# Mutating a nanobody against the response regulator PilH

The target was the twitching motility two-component system response regulator PilH, from an unclassified Massilia.

Target sequence: MASQKILVVDDSASQRMLVAALLTQEGHQVIMACDGEEAVRLSKSELPDLIIMDIVMPGLNGFQATRAITSDEATWHIPVILLTSKDMDSDRVWALRQGATAFMNKPLNHSALLELVNTLA

Starting nanobody, numbered sequentially along the chain: EVQLVESGGGLVQPGGSLRLSCAASGFTFSSYLMAWFRQAPGKEREGVSGIDAKYGVTYYADSVKGRFTISSDNAKNTVYLQMNSLRPEDTAVYYCARALSWFILGLDVRLYDYWGKGTLVTVSS

Predicted structure:
């Protein structure tokens, strides 16, 4: 399987580490951010192959961070997977408008996430 | 048994217009992002436009914004692509496609698993 550099963004350390562990087990390089501002900065400086981003974060939230990434000439090509625990219908519409590649509910279906990550490799 | 059948391709002069249709069956039409892709000779298949039929949210490649309009008729399970102000660089085989899962939102060709046979659009004087 192709190894990728993946940026995992979540303000919850336990959730961030859970996703990072899952991806590391599959042979991916994981870099981590704890908020949206850090995510935008790291997307430019590290140019990951993929970003997995939680929506609910203090400050710059996941929707706002996604818009910043998808609107920037340096980073617009990077696929963003948004993670949500909210009502899926409204989050789906808003995620699409921000240019997200996909969105997935919590609790996270691990096999579905890994399949999507592998498809994007 | 997902089926996607495109129609409406043809030969048209620069500046002209053409309307493509995609009749869909075998799945819950409104649950998936539907999209048009195109492939010019010698080039990779690329996303043109997408629509979330349930919410009416549309998506366009920069090269076609303002000229192409995607729409759907949910009662007929049909997606349309209205192509105006056509240019020679729009010449391609146009494909209707359905995203592989309900959670897909983008026009990344790798994320589409059901494809029509395509309809040829030629823009030439």
């Amino acid at each position: 399987m192709a190894s990728q550099k993946i940026l995992v963004v979540d303000d919850s350390a336990s959730q961030r580490m859970l996703v990072a562990a899952l991806l590391t087990q599959e042979g991916h390089q994981v870099i981590m951010a704890c908020d949206g501002e850090e995510a935008v900065r790291l997307s430019k400086s590290e140019l990951p192959d993929l970003i997995i981003m939680d929506i609910v974060m203090p400050g710059l939230n996941g929707f706002q961070a996604t818009r910043a990434i998808t609107s920037d000439e340096a980073t617009w090509h990077i696929p963003v997977i948004l993670l949500t625990s909210k009502d899926m219908d409204s989050d789906r519409v808003w995620a699409l408008r921000q240019g997200a590649t996909a969105f997935m509910n919590k609790p996270l279906n691990h096999s579905a996430l890994l399949e999507l990550v592998n498809t994007l490799a | 048994e997902v089926q996607l059948v495109e129609s409406g391709g043809g030969l048209v002069q620069p500046g002209g217009s053409l309307r493509l249709s995609c009749a869909a069956s075998g799945f819950t039409f409104s649950s998936y992002l539907m999209a048009w892709f195109r492939q010019a000779p010698g080039k990779e298949r690329e996303g043109v436009s997408g629509i979330d039929a349930k919410y009416g949210v549309t998506y366009y490649a920069d090269s076609v914004k303002g000229r192409f309009t995607i729409s759907s008729d949910n009662a007929k399970n049909t997606v349309y692509l209205q192509m105006n102000s056509l240019r020679p660089e729009d010449t391609a085989v146009y494909y209707c496609a359905r995203a592989l899962s309900w959670f897909i939102l983008g026009l990344d060709v790798r994320l589409y698993d059901y494809w029509g046979k395509g309809t040829l659009v030629t823009v030439s004087s």

All structures and binding effects described here were predicted by computation, and none was measured.

## Lys54Tyr

Against the starting design, the Lys54Tyr variant lost on predicted affinity. Lys54, in the binder's CDR2, had formed a salt bridge with Asp89 on a target helix. Tyrosine has no positive charge to offer that carboxylate, which probably explains the loss, although the variant could not be placed on the target with confidence. The starting sequence remained the working design.

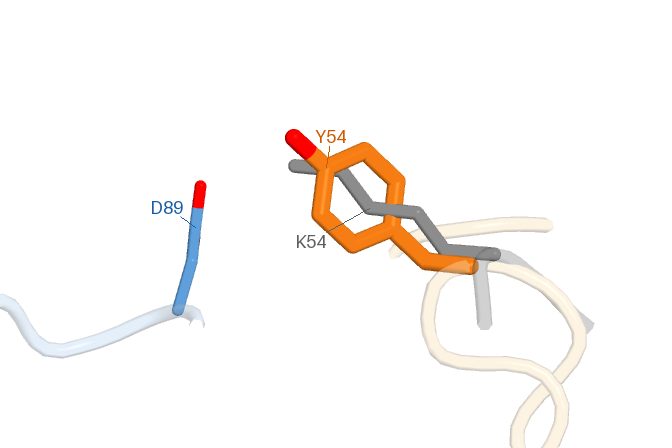
Lys54Tyr is laid onto the earlier pose beside target Asp89, with the old side chain gray, the new one orange and the target blue. Throughout, dashed lines are the polar contacts of just the one model drawn; some don't hold up in repeat predictions, and the text doesn't count them.

## Ser31Gln/Leu105Phe

Carrying Ser31Gln/Leu105Phe, the binder was predicted to interact far more weakly than the working design. Ser31 in CDR1 had only grazed target Arg92. Leu105 in CDR3, however, had nestled among target Arg92, Ala95, Leu96, Ala100, Ala102 and Phe103, with its backbone hydrogen-bonded to that of Thr101. A rigid phenyl ring may have been too large for this pocket, but no reliable pose emerged and neither mutation was tested alone.

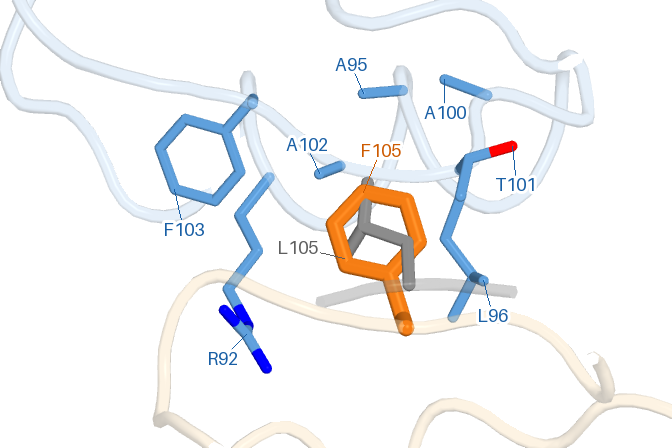
Leu105Phe is shown among target Arg92, Ala95, Leu96 and Ala100 to Phe103.

## Phe103His/Arg110His

The modelled complex bearing Phe103His/Arg110His was looser than that of the working design. In CDR3, the binder's Phe103 had lain against target Leu116 and made a backbone hydrogen bond with the target's own Phe103. Binder Arg110 had touched target Leu120 and hydrogen-bonded to the backbone of Leu120 and Ala121. Histidine is more polar than phenylalanine and shorter than arginine, so either site could have suffered, and the uncertain pose did not reveal which.

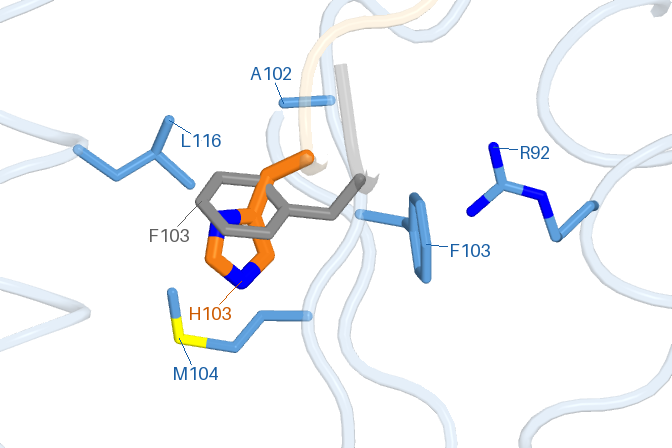
Binder Phe103His is shown near target Phe103, Met104 and Leu116.

## Phe103Pro/Leu105Asp

With Phe103Pro/Leu105Asp, predicted binding went down sharply. Proline lacks an amide hydrogen and restricts the backbone, which could have disrupted pairing with the target strand at Phe103. Aspartate introduced a charge where binder Leu105 had occupied a largely nonpolar pocket. Both explanations were inferences, since the model found no dependable pose.

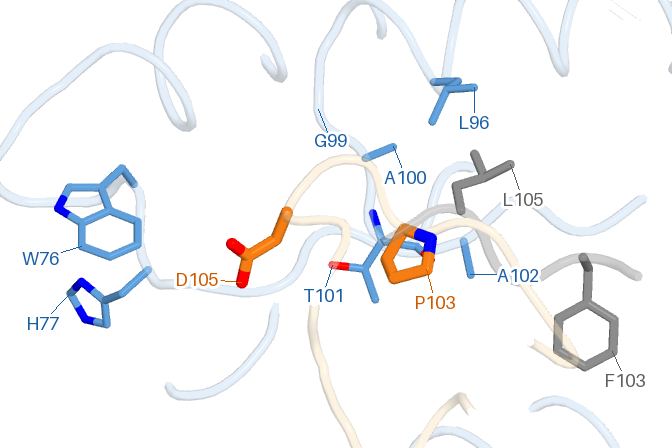
Phe103Pro/Leu105Asp is laid onto the earlier pose near target Trp76, His77, Leu96 and Gly99 to Ala102.

## Tyr32Lys/Leu111Met

Against the working design, Tyr32Lys/Leu111Met lost heavily on predicted affinity. Binder Tyr32 in CDR1 had brushed target Arg92, while Leu111 in CDR3 had rested on target Thr119 and Leu120. Lysine might have been repelled by the arginine, and flexible methionine might have fitted the helix less well than leucine. The pose was too uncertain to separate these possibilities.

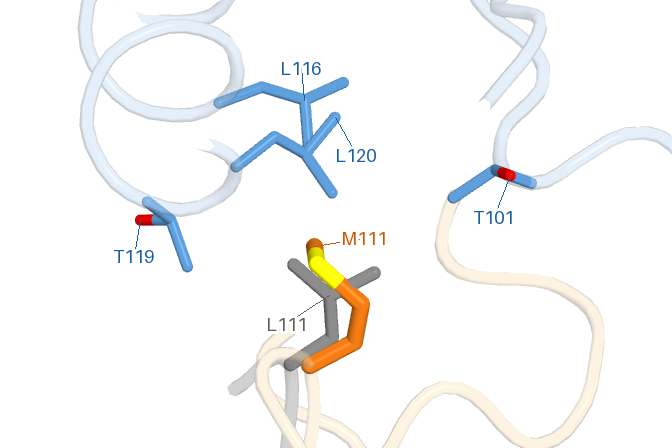
Leu111Met is shown near target Thr101, Leu116, Thr119 and Leu120.

## Val57Trp/Leu105Tyr

Carrying Val57Trp/Leu105Tyr, the binder formed a much weaker predicted interaction than the working design. Val57 in CDR2 had sat against target Val93 and Leu96, and binder Leu105 had filled the adjoining pocket. Both were replaced by large aromatic residues, and no trustworthy pose resulted. Crowding was a plausible cause, consistent with the earlier variant containing Leu105Phe.

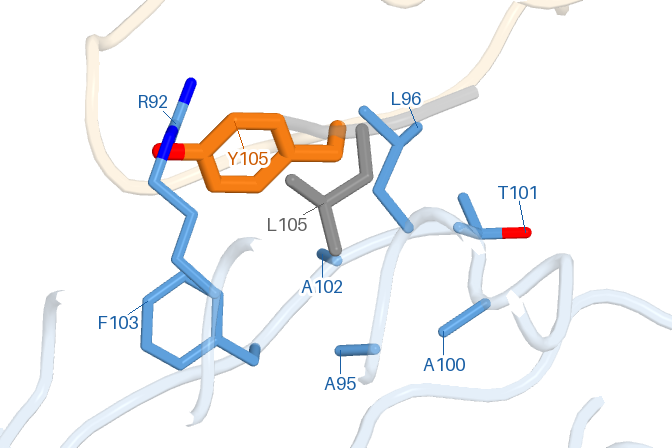
Leu105Tyr is laid onto the earlier pose among target Arg92, Ala95, Leu96 and Ala100 to Phe103.

## Met34Leu

The complex bearing Met34Leu was predicted to be about as tight as that of the working design. Neither residue at this CDR1 position made lasting contact with the target. Elsewhere, binder Tyr59 gained contact with target Leu96, while binder Gly106 lost its backbone hydrogen bond to target Thr101. These changes may have offset each other, and the mutation was not kept.

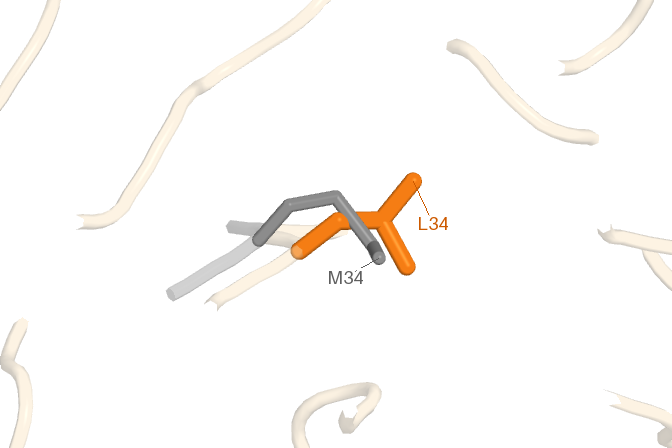
Met34Leu is shown with no target residue close enough to be drawn.

## Phe103Tyr

With Phe103Tyr in the binder, predicted binding stayed essentially level. Tyrosine preserved both the backbone hydrogen bond to target Phe103 and the contact with target Leu116. Its added hydroxyl was apparently tolerated but found no partner, and the working design was unchanged.

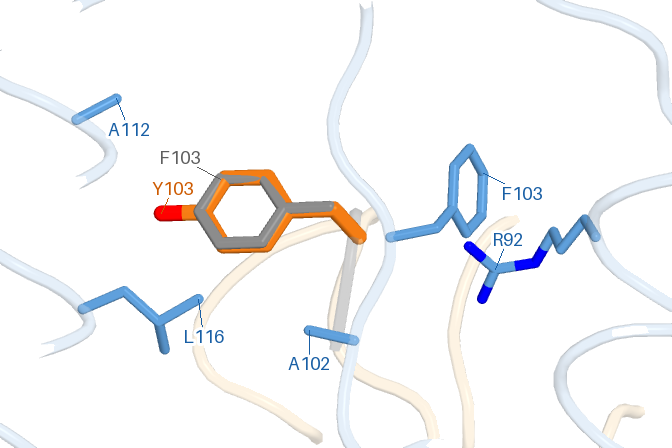
Binder Phe103Tyr is shown near target Phe103, Ala112 and Leu116.

## Tyr59Lys/Leu111His

Against the working design, Tyr59Lys/Leu111His lost on computed affinity. Tyr59 in CDR2 had made no persistent contact, whereas binder Leu111 had covered target Thr119 and Leu120. Polar histidine may have suited that surface poorly. This second loss involving position 111 hinted at a preference for leucine, but again there was an accompanying mutation and no reliable pose.

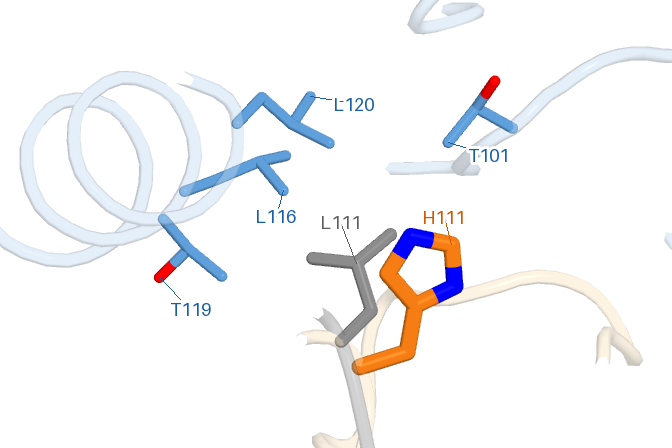
Leu111His is shown near target Thr101, Leu116, Thr119 and Leu120.

## Trp102Pro

Carrying Trp102Pro, the binder roughly matched the working design in predicted strength. Proline at this CDR3 position kept the backbone hydrogen bond to target Arg92 but gave up tryptophan's contact with target Phe103, and the pose shifted. Binder Tyr59 reached target Leu96, and binder Phe103 reached target Met104 and Ala112. Meanwhile, binder Tyr55 lost its hydrogen bond to target Asp89 and its contact with Val93, and binder Val57 left target Leu96. The gains and losses seemed to balance, and tryptophan was retained.

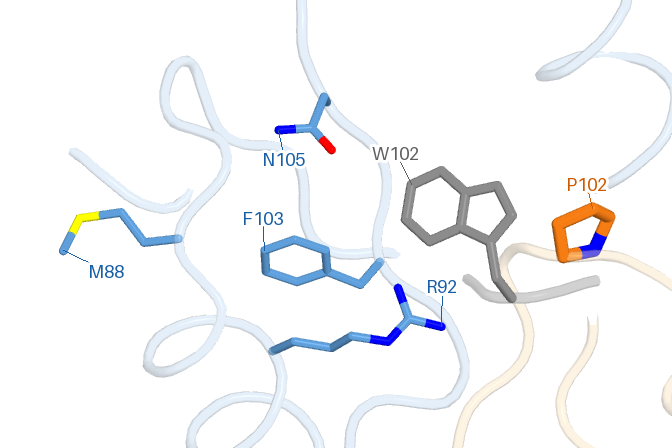
Trp102Pro is shown near target Met88, Arg92, Phe103 and Asn105.

## Thr58Ala

The complex bearing Thr58Ala was predicted to be tighter than that of the working design. Neither threonine nor alanine at this CDR2 position touched the target consistently, so the contacts did not explain the gain. An indirect effect on the loop was possible. Thr58Ala entered the working design.

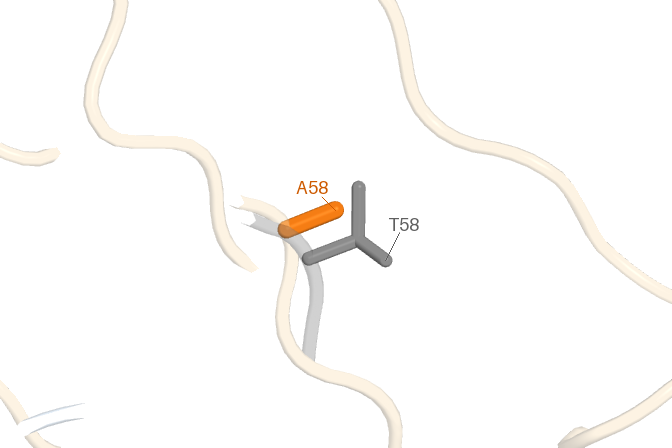
Thr58Ala is shown with no target residue near enough to appear.

## Val57Ala/Phe103Tyr

With Val57Ala/Phe103Tyr added, predicted binding went up. Binder Val57 had touched target Val93 and Leu96, whereas the smaller alanine touched only Val93. In the working design, binder Phe103 had shown only its backbone hydrogen bond to target Phe103. Tyrosine kept that bond and also lay against target Met104 and Leu116.

Less bulk at position 57 may have let the ring settle more closely. Phe103Tyr alone had been neutral, but before Thr58Ala was present, so the credit could not be divided. Both mutations were carried forward.

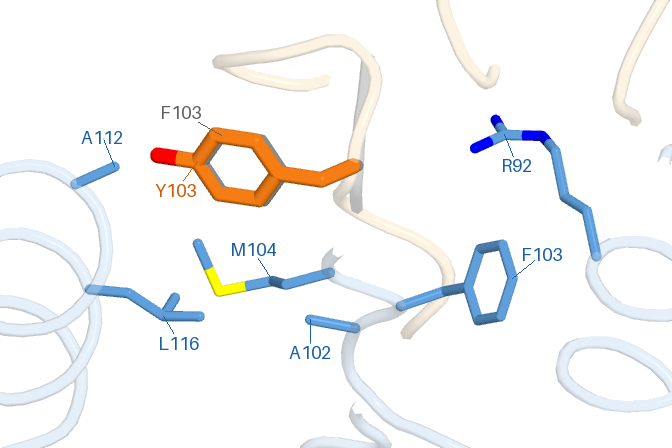
Binder Phe103Tyr is shown beside target Phe103, Met104, Ala112 and Leu116.

## Leu33Phe/Tyr59Arg

Against the working design, Leu33Phe/Tyr59Arg won on predicted affinity. In CDR1, phenylalanine made firm contact with target Leu96, which leucine had only skimmed. Binder Tyr59 had by now come to rest on target Leu96 and Gly99. Arginine kept those contacts and added hydrogen bonds to the backbone of Gly99 and Ala100. Binder Trp102 also gained contact with target Met88.

Arginine suits such a loop because its long stem can lie on a nonpolar surface while its guanidinium group donates hydrogen bonds to exposed carbonyls. The pair may thus have improved both packing and polar contact, and both joined the working design.

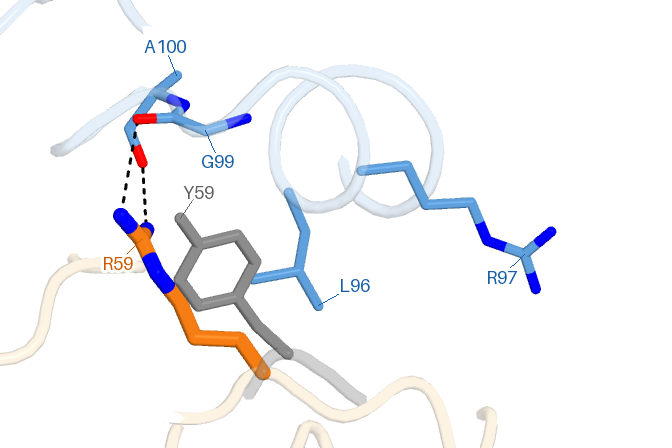
Tyr59Arg is shown beside target Leu96, Arg97, Gly99 and Ala100.

## Ala57Tyr/Arg110Gly

Carrying Ala57Tyr/Arg110Gly, the binder was predicted to interact far more weakly than the working design. Binder Ala57 had been only lightly touching target Val93 and Leu96, and tyrosine pressed against Val93 and Arg97. Glycine at binder position 110 merely grazed target Thr119, forfeiting arginine's contact with Leu120 and its hydrogen bonds to the backbone of Leu120 and Ala121. Losing this anchor was a likely cause, though bulk at position 57 may also have mattered.

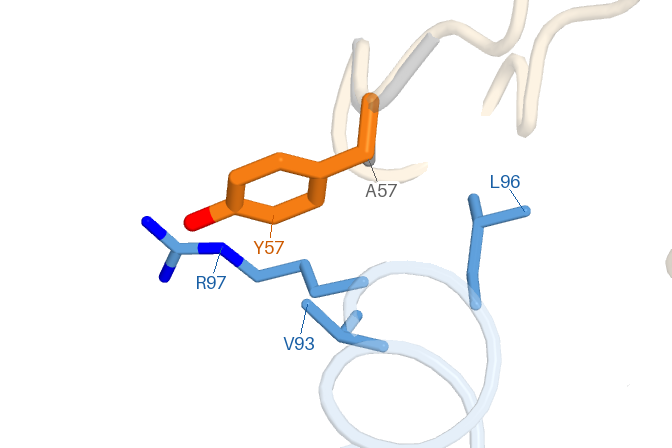
Ala57Tyr is shown near target Val93, Leu96 and Arg97.

## Arg59Gly/Tyr103Glu

The modelled complex bearing Arg59Gly/Tyr103Glu was much looser than that of the working design. Glycine at binder position 59 lost the hydrogen bonds to target Gly99 and Ala100 and kept only a faint contact with Leu96. Glutamate at binder position 103 preserved the backbone bond and touched target Phe103 and Met104, but no longer reached Leu116. Removing an anchor and placing a charge on a nonpolar surface could each have contributed.

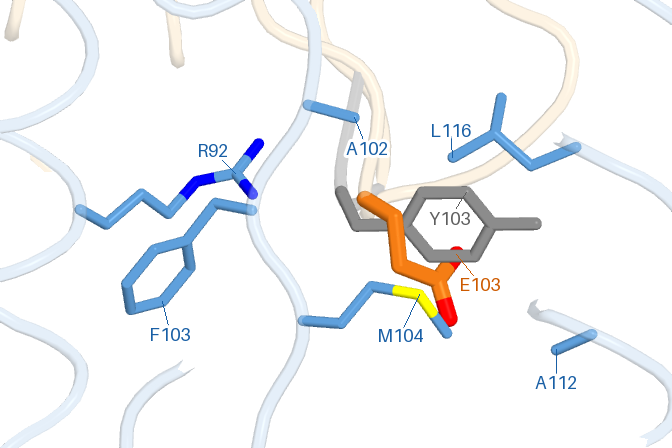
Binder Tyr103Glu is shown near target Phe103, Met104 and Leu116.

## Tyr103His/Leu105Ile

With Tyr103His/Leu105Ile, predicted binding stayed about the same. Histidine kept the backbone pairing and the contact with target Met104, losing Leu116 but adding a hydrogen bond to the backbone of target Phe103. Isoleucine retained all of leucine's contacts and also touched target Ala100, suggesting that the pocket accepted a similarly sized aliphatic residue. Elsewhere, binder Trp102 and Leu111 gained contacts with target Arg92 and Thr119, respectively, while binder Arg110 lost its bond to target Ala121.

Tolerance of histidine here cast suspicion on Arg110His in the earlier Phe103His/Arg110His variant, although the backgrounds differed. Neither new mutation was kept.

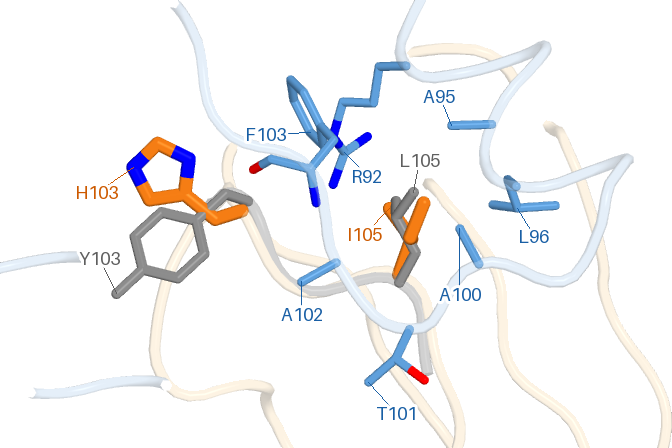
Leu105Ile and Tyr103His are shown with target Arg92, Ala95, Leu96 and Ala100 to Phe103.

## Phe33Leu/Asp108Tyr

Against the working design, Phe33Leu/Asp108Tyr approximately tied on predicted affinity. Leucine at binder position 33 maintained contact with target Leu96. In CDR3, Asp108 had scarcely reached target Leu120, whereas tyrosine touched Pro79, Thr101 and Leu120 and hydrogen-bonded to the backbone of His77. Binder Leu105 also gained target Ala100. However, binder Arg110 lost its contact and hydrogen bond with target Leu120, bonding to the Thr119 backbone instead. Tyrosine may have partly displaced an existing anchor, and the working design stood.

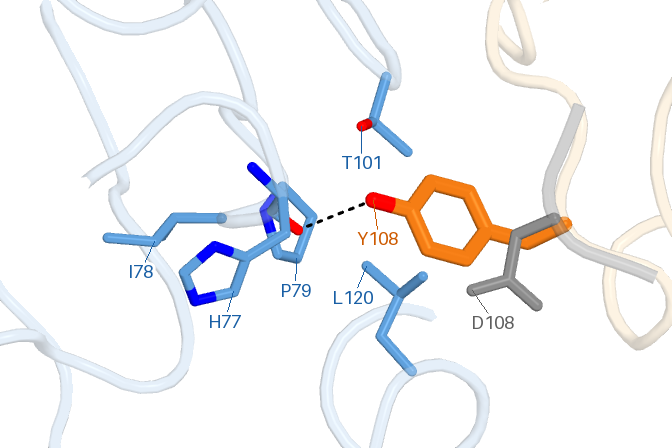
Asp108Tyr is shown near target His77, Ile78, Pro79, Thr101 and Leu120.

## The final design

The best design carried Leu33Phe/Val57Ala/Thr58Ala/Tyr59Arg/Phe103Tyr. It was predicted to bind far better than the starting nanobody, with a confidently modelled interface.

Final sequence: EVQLVESGGGLVQPGGSLRLSCAASGFTFSSYFMAWFRQAPGKEREGVSGIDAKYGAARYADSVKGRFTISSDNAKNTVYLQMNSLRPEDTAVYYCARALSWYILGLDVRLYDYWGKGTLVTVSS

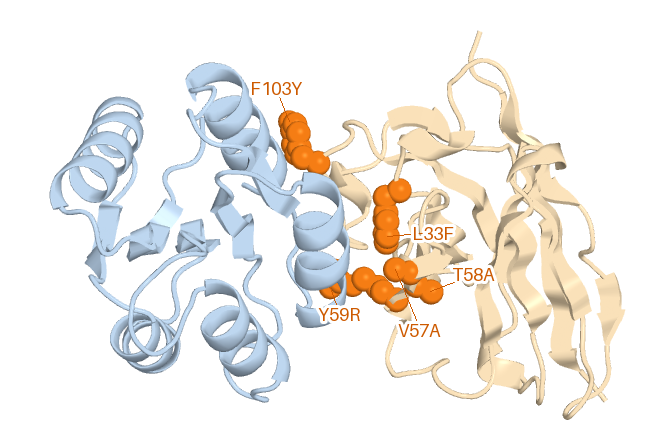
The final complex is shown with the target pale blue, the binder pale orange and the side chains that differ from the start as orange spheres.

## What the predictions favored against PilH

The predictions favored a CDR3 whose backbone paired with target Thr101 and Phe103, through binder positions 103, 105 and 106. Position 105 suited leucine or isoleucine, filling the pocket between the target's helix and strand. Position 103 suited a ring, with tyrosine covering target Met104 and Leu116 and phenylalanine or histidine also tolerated.

Around this core, binder Arg59 and Arg110 hydrogen-bonded to the target backbone at Gly99/Ala100 and Leu120/Ala121. Binder Asp52 formed a salt bridge with target Arg92, and Tyr55 hydrogen-bonded to target Asp89, near which lysine at position 54 was preferred to tyrosine. Nonpolar residues at binder positions 33 and 111 covered target Leu96 and Leu120, and alanine was favored at 57 and 58.

The predictions argued against aromatic or acidic residues at binder position 105, proline or glutamate at 103, large rings at 57, and replacing Arg59, Arg110 or Leu111. Because these warnings came from paired mutations, each remained an inference about the individual position.